# Shaping a nanobody against a DUF4145 domain

The surface covered by this nanobody was largely helical, mixing hydrophobic and polar side chains, and was bordered by loops near both ends of the target chain. The target was a DUF4145 domain-containing protein from Mycobacteriaceae. All structures and outcomes below came from computation, and none was measured.

Target sequence: MTEESTRSKMPISYSELALLEPKAAVLLMFNHLEGLLKRSFKHQYPDERQPDNVAALTKKLVSKGVIDARLKGRLDDLRERRNRIAHDDPRVTHQEADHYFNSLGDALHELTHTSLYR

Starting nanobody: EVQLVESGGGLVQAGGSLRLSCAASGRTFGIYDMGWFRQAPGKERTFVARIFIFNDSTYYADSVKGRFTISRDNAKNTVYLQMNSLKPEDTAIYYCAAINPFSSSDRVDYWGQGTQVTVSS

Residues are numbered sequentially along each chain, not by an antibody scheme. Every replacement was made in the binder and compared with the current lead, the best design up to that point.

## Round 1

Changing glycine 30 to glutamine and isoleucine 31 to valine, both in CDR1, made predicted binding stronger. Val31 gave up target Thr112 but stayed against Leu36, Leu108 and Tyr117, a hydrophobic patch suited to an aliphatic side chain. Gln30, like the glycine, only grazed the target, while binder Tyr32 gained a hydrogen bond to target His109. The pair became the current lead, with neither replacement separately credited.

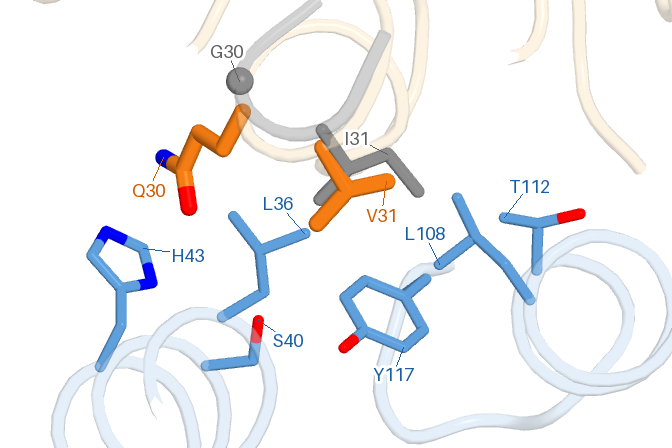
Isoleucine 31 to valine and glycine 30 to glutamine near target Leu36, Leu108 and Tyr117, with old side chains gray, new ones orange and target residues blue. Each close-up shows one of several predicted models, with close polar atoms joined by dashes; the text goes by what most predictions agree on, which may be fewer bonds.

## Round 2

With valine 31 to isoleucine and, in CDR3, aspartate 109 to glutamine, the design scored far below the current lead. Ile31 traded target Leu36 for Thr112, and binder Arg27 lost backbone hydrogen bonds to target Leu116 and Tyr117. Gln109 still hydrogen-bonded to target His109 but lacked the negative charge. Either replacement could have been responsible.

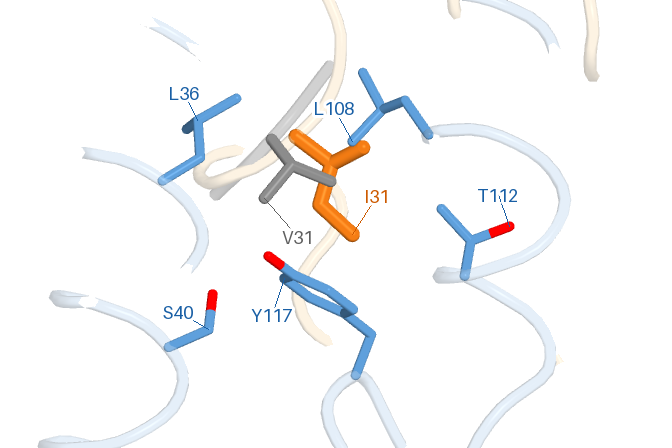
Valine 31 to isoleucine among target Leu36, Leu108, Thr112 and Tyr117.

## Round 3

Serine 103 to aspartate and tyrosine 110 to leucine, both in CDR3, were together predicted to be severely damaging. Tyr110 had rested against target His109, Thr112 and His113, hydrogen-bonding to Thr112 and His113. Leu110, with neither ring nor hydroxyl, held no lasting contact, and the binder shifted. Position 103 remained peripheral, so the tyrosine seemed the likelier loss.

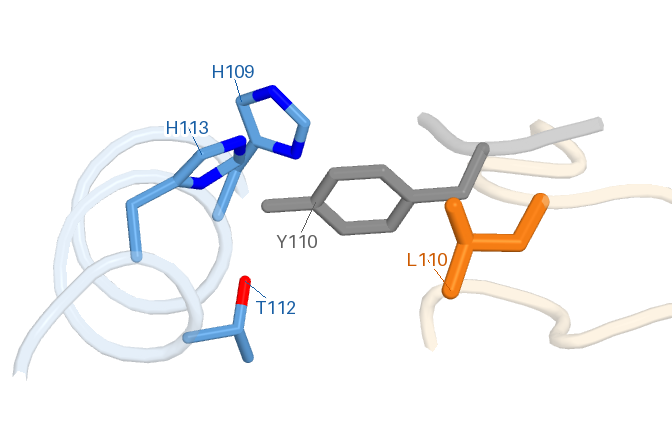
Tyrosine 110 to leucine beside target His109, Thr112 and His113.

## Round 4

Phenylalanine 102 to tyrosine, in CDR3, was predicted to be tolerated, without displacing the current lead. The phenylalanine had occupied a mostly hydrophobic pocket including target Met29, Leu33, Leu36, Leu104 and Leu108. Tyrosine lost Tyr14, His32, Leu36 and Phe101 of the target but hydrogen-bonded to the Leu33 backbone, perhaps in compensation. Binder Tyr32 also lost its bond to target His109.

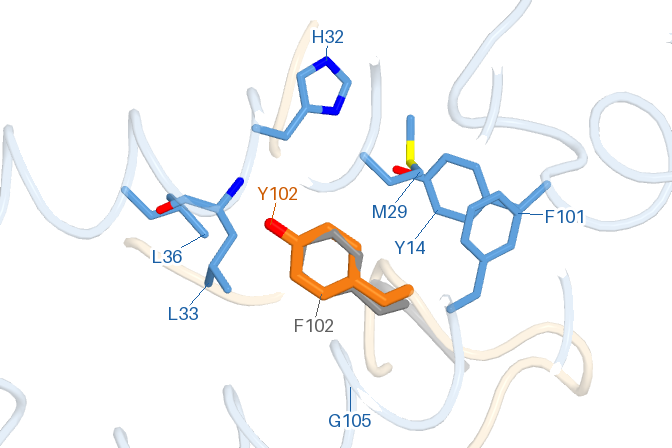
Phenylalanine 102 to tyrosine near target Met29, His32, Leu33 and Leu36.

## Round 5

Changing asparagine 100 to threonine and phenylalanine 102 to serine was predicted to destabilize the complex greatly. Asn100, in CDR3, had hydrogen-bonded to the backbone of target Gly105, and serine was far too small to fill the Phe102 pocket. The variant could not be placed reliably on the target, so its contacts were unknown and the replacements could not be judged apart.

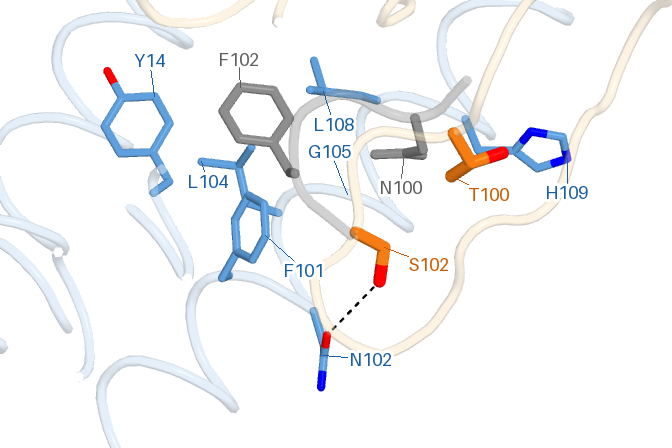
Phenylalanine 102 to serine and asparagine 100 to threonine near target Leu104, Gly105 and Leu108.

## Round 6

The replacement of tyrosine 32 to phenylalanine, in CDR1, underperformed in silico. The ring stayed against target Thr112, but without the hydroxyl it could not hydrogen-bond to target His109, and binder Tyr110 lost its packing against target His113. The hydroxyl probably helped, although the same bond had disappeared in round 4 at no net cost.

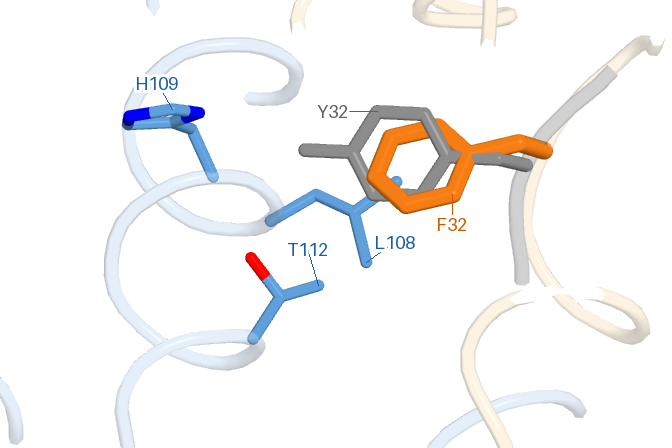
Tyrosine 32 to phenylalanine beside target His109 and Thr112.

## Round 7

Phenylalanine 54 to isoleucine, in CDR2, with serine 103 to glycine left predicted binding about the same, and the current lead stayed. Ile54 kept target His32 but lost Tyr14 and Leu36. Gly103 made no persistent contact, and binder Ser104 lost a hydrogen bond to target Asn102. These contacts appeared dispensable, unless a new one between binder Arg107 and target Gly105 offset them.

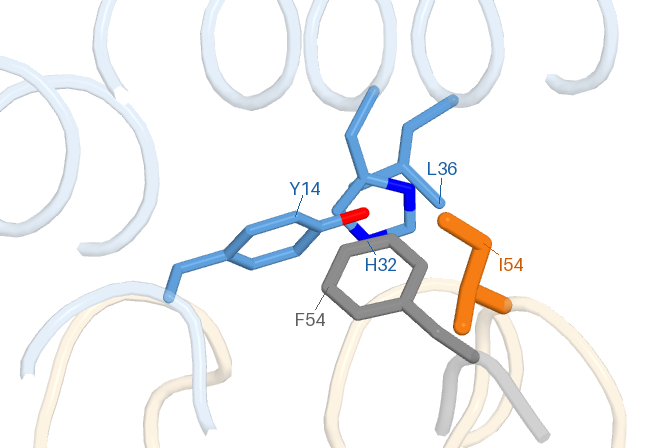
Phenylalanine 54 to isoleucine near target Tyr14, His32 and Leu36.

## Round 8

Arginine 27 to lysine, in CDR1, with phenylalanine 54 to tyrosine scored level with the current lead and was not kept. Lysine, also long and positive, preserved packing against target His43 and Tyr117 and hydrogen bonds to Gln44 and the Tyr117 backbone, though not to the Leu116 backbone. Tyr54 met only target His32, again suggesting latitude there.

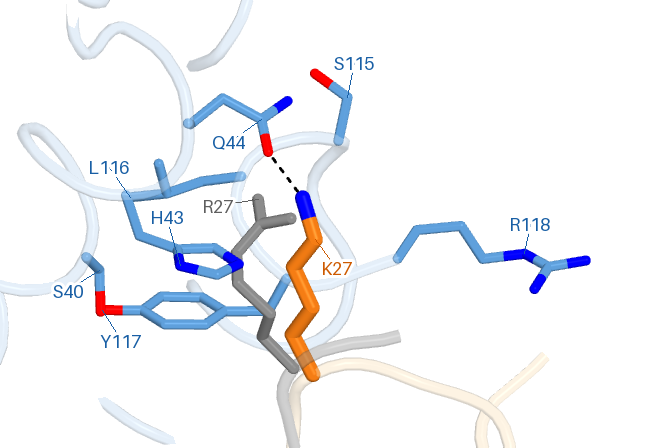
Arginine 27 to lysine near target His43, Gln44, Leu116 and Tyr117.

## Round 9

After aspartate 109 to serine, predicted binding was much weaker. The shorter, neutral side chain no longer held target His109. The binder shifted, and its Arg27, Tyr32 and Ser104 each lost a hydrogen bond. Since glutamine had kept the histidine contact in round 2 and that design also fell sharply, the carboxylate itself may have mattered.

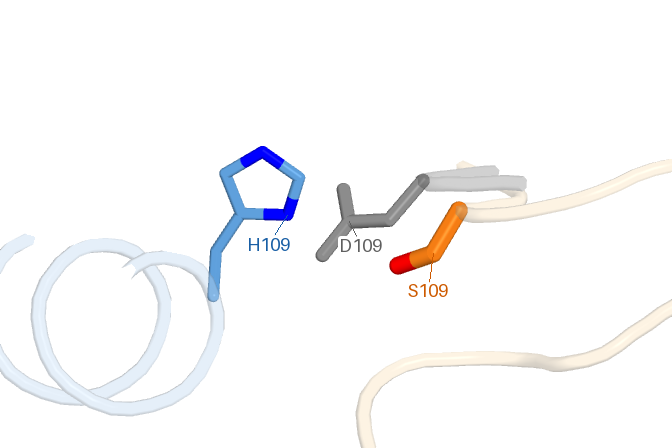
Aspartate 109 to serine beside target His109.

## Round 10

Glutamine 30 to leucine and, in CDR3, aspartate 106 to methionine together outperformed the current lead in silico. Where glutamine had only brushed the surface, Leu30 lay against target His43 and hydrogen-bonded through its backbone to target Arg39. Binder Arg27 gained bonds to the backbones of target Ser115 and Arg118. Neither residue at binder position 106 made steady contact, so leucine offered the more visible explanation, though an unproven one. Both were carried forward.

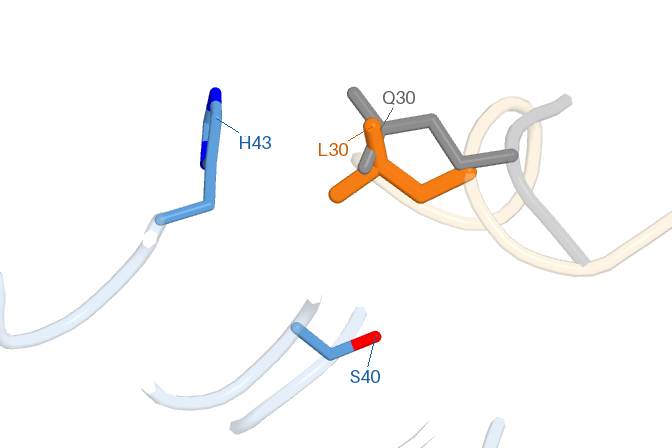
Glutamine 30 to leucine near target Ser40 and His43.

## Round 11

Leucine 30 to serine with valine 31 to isoleucine scored below the new lead. Ser30 lost target Arg39 and His43, and binder Arg27 lost its bonds to target Gln44, Ser115 and Arg118. Ile31 met the same residues as valine had, which pointed tentatively to the lost leucine as the cause.

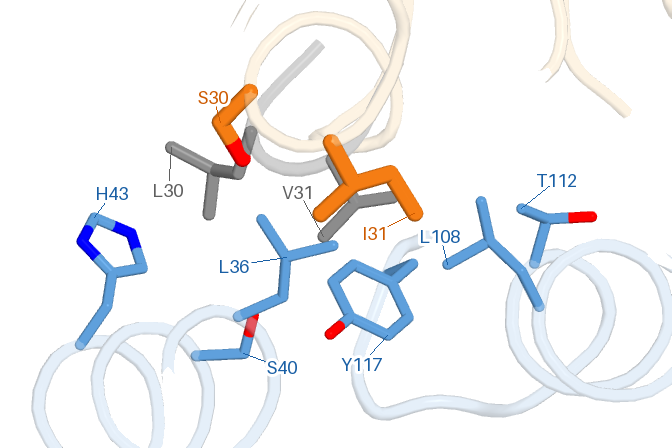
Valine 31 to isoleucine and leucine 30 to serine near target Leu36, His43 and Tyr117.

## Round 12

Threonine 28 to isoleucine, in CDR1, was predicted to be advantageous and became the current lead. Both side chains lay against target Thr112, so no new contact explained the gain. Isoleucine retained threonine's branched shape while adding nonpolar surface, which may have covered that spot better.

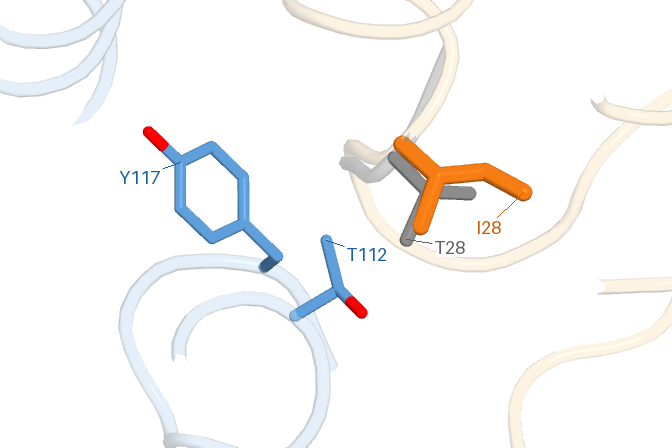
Threonine 28 to isoleucine near target Thr112 and Tyr117.

## Round 13

Arginine 27 to methionine and, in CDR2, serine 57 to leucine were predicted to destabilize the complex. Methionine still lay along target His43 and Tyr117 but made none of arginine's hydrogen bonds to Gln44 and the target's C-terminal backbone. Leu57 lost serine's contact with target Pro11. The earlier tolerance of lysine suggested that position 27 needed a charged or hydrogen-bonding tip, though Leu57 may have contributed.

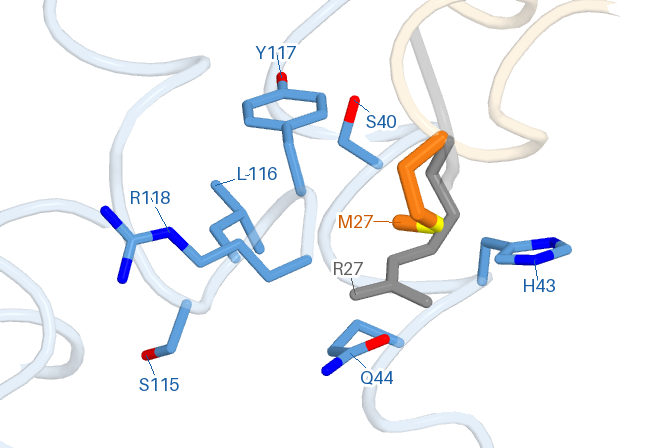
Arginine 27 to methionine near target His43, Gln44 and Tyr117.

## Round 14

Isoleucine 28 to tryptophan underperformed badly in silico. Trp28 kept target Thr112 and added a backbone hydrogen bond to target Tyr117. However, binder Leu30 came away from target Ser40 and His43, and binder Tyr110 lost its packing against Thr112. The large ring probably disturbed its neighbors, so the site seemed to suit a compact hydrophobic residue.

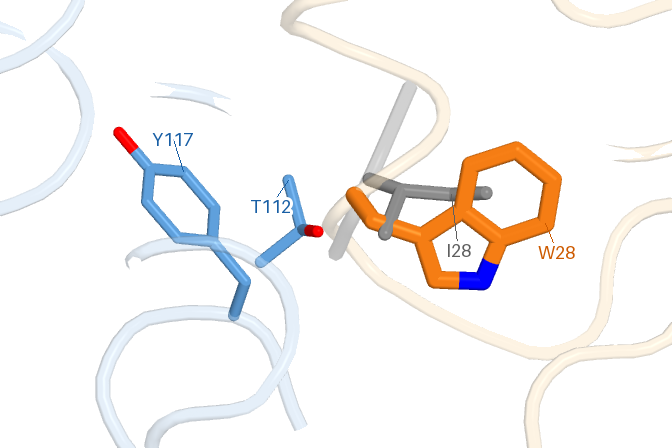
Isoleucine 28 to tryptophan near target Thr112 and Tyr117.

## Round 15

Phenylalanine 54 to glutamine with arginine 107 to tyrosine, in CDR3, made predicted binding weaker. Gln54 still met target His32, by then the phenylalanine's only partner. Tyr107 lost arginine's salt bridge to target Asp106 and formed nothing in its place. Removing that charge pair was the more plausible cause, though it was not tested alone.

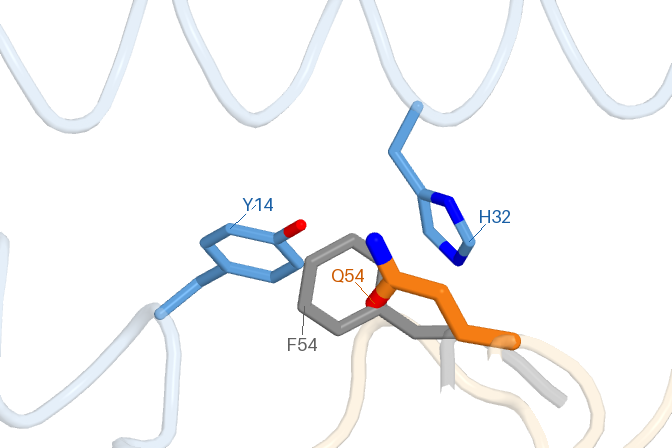
Phenylalanine 54 to glutamine near target Tyr14 and His32.

## Round 16

Valine 31 to phenylalanine and phenylalanine 54 to leucine were together predicted to be highly damaging. Phe31 met the same hydrophobic patch as valine, but neighboring Leu30 lost target Ser40 and His43. Leu54 moved from target His32 to Tyr14. Crowding in CDR1 was a reasonable inference, without excluding a cost at position 54.

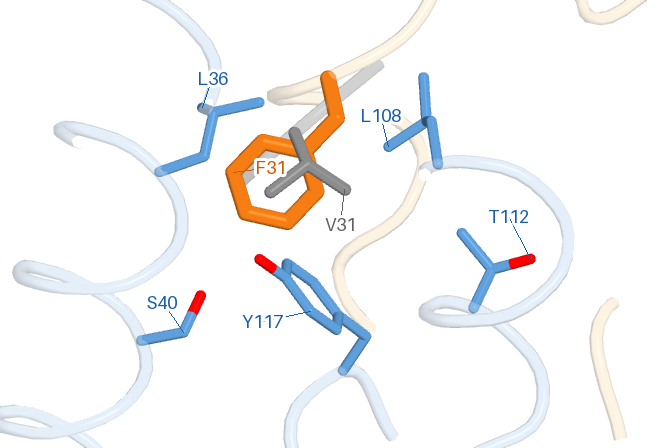
Valine 31 to phenylalanine among target Leu36, Leu108 and Tyr117.

## Round 17

With tyrosine 32 to alanine and serine 103 to aspartate, the design scored below the current lead. Tyr32, no longer bonded to target His109 in this lead, had covered target Leu108 and Thr112, and alanine reached neither. Binder Tyr110 also lost its packing against target His109. Asp103 stayed marginal, so the missing ring was the likelier cause.

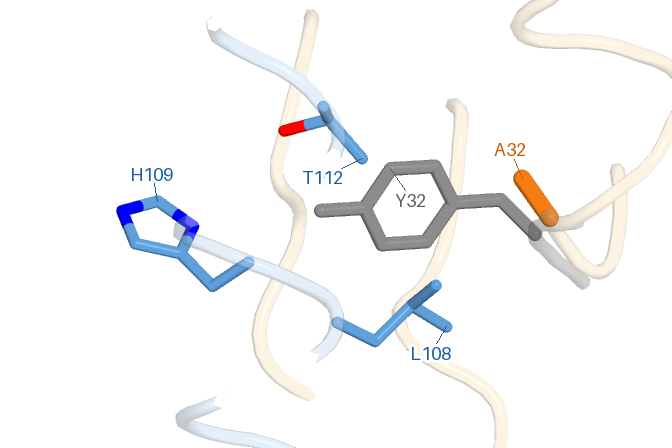
Tyrosine 32 to alanine near target Leu108, His109 and Thr112.

## The best design

The lead from round 12 was best overall, scoring far above the start with a confidently modelled interface. It carried threonine 28 to isoleucine, glycine 30 to leucine, isoleucine 31 to valine and aspartate 106 to methionine.

Final nanobody: EVQLVESGGGLVQAGGSLRLSCAASGRIFLVYDMGWFRQAPGKERTFVARIFIFNDSTYYADSVKGRFTISRDNAKNTVYLQMNSLKPEDTAIYYCAAINPFSSSMRVDYWGQGTQVTVSS

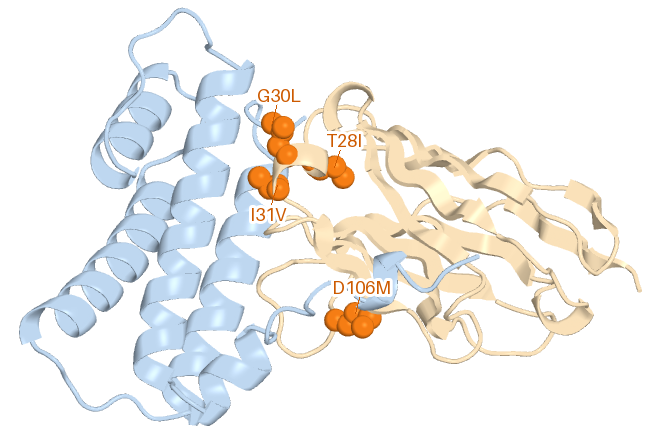
The whole final complex, with the target pale blue, the binder pale orange and side chains differing from the start as orange spheres.

## What this target wants

In CDR3, the predictions favored phenylalanine or tyrosine at position 102, in the pocket around target Leu33, Leu104 and Leu108, and aspartate at 109 against target His109. With support only from paired replacements, they also favored keeping binder Asn100 by target Gly105, Arg107 by target Asp106 and Tyr110 by target Thr112.

In CDR1, they favored arginine or lysine at 27 for target Gln44 and the C-terminal loop, and tyrosine at 32. Modest aliphatic residues did best between them: isoleucine at 28 against target Thr112, leucine at 30 against target His43 and valine at 31 against target Leu36, Leu108 and Tyr117. Position 54 in CDR2 appeared more permissive.

The predictions argued against large rings at binder positions 28 and 31, against removing the charges at 27, 107 and 109, and against shrinking the aromatic residues at 32, 102 and 110.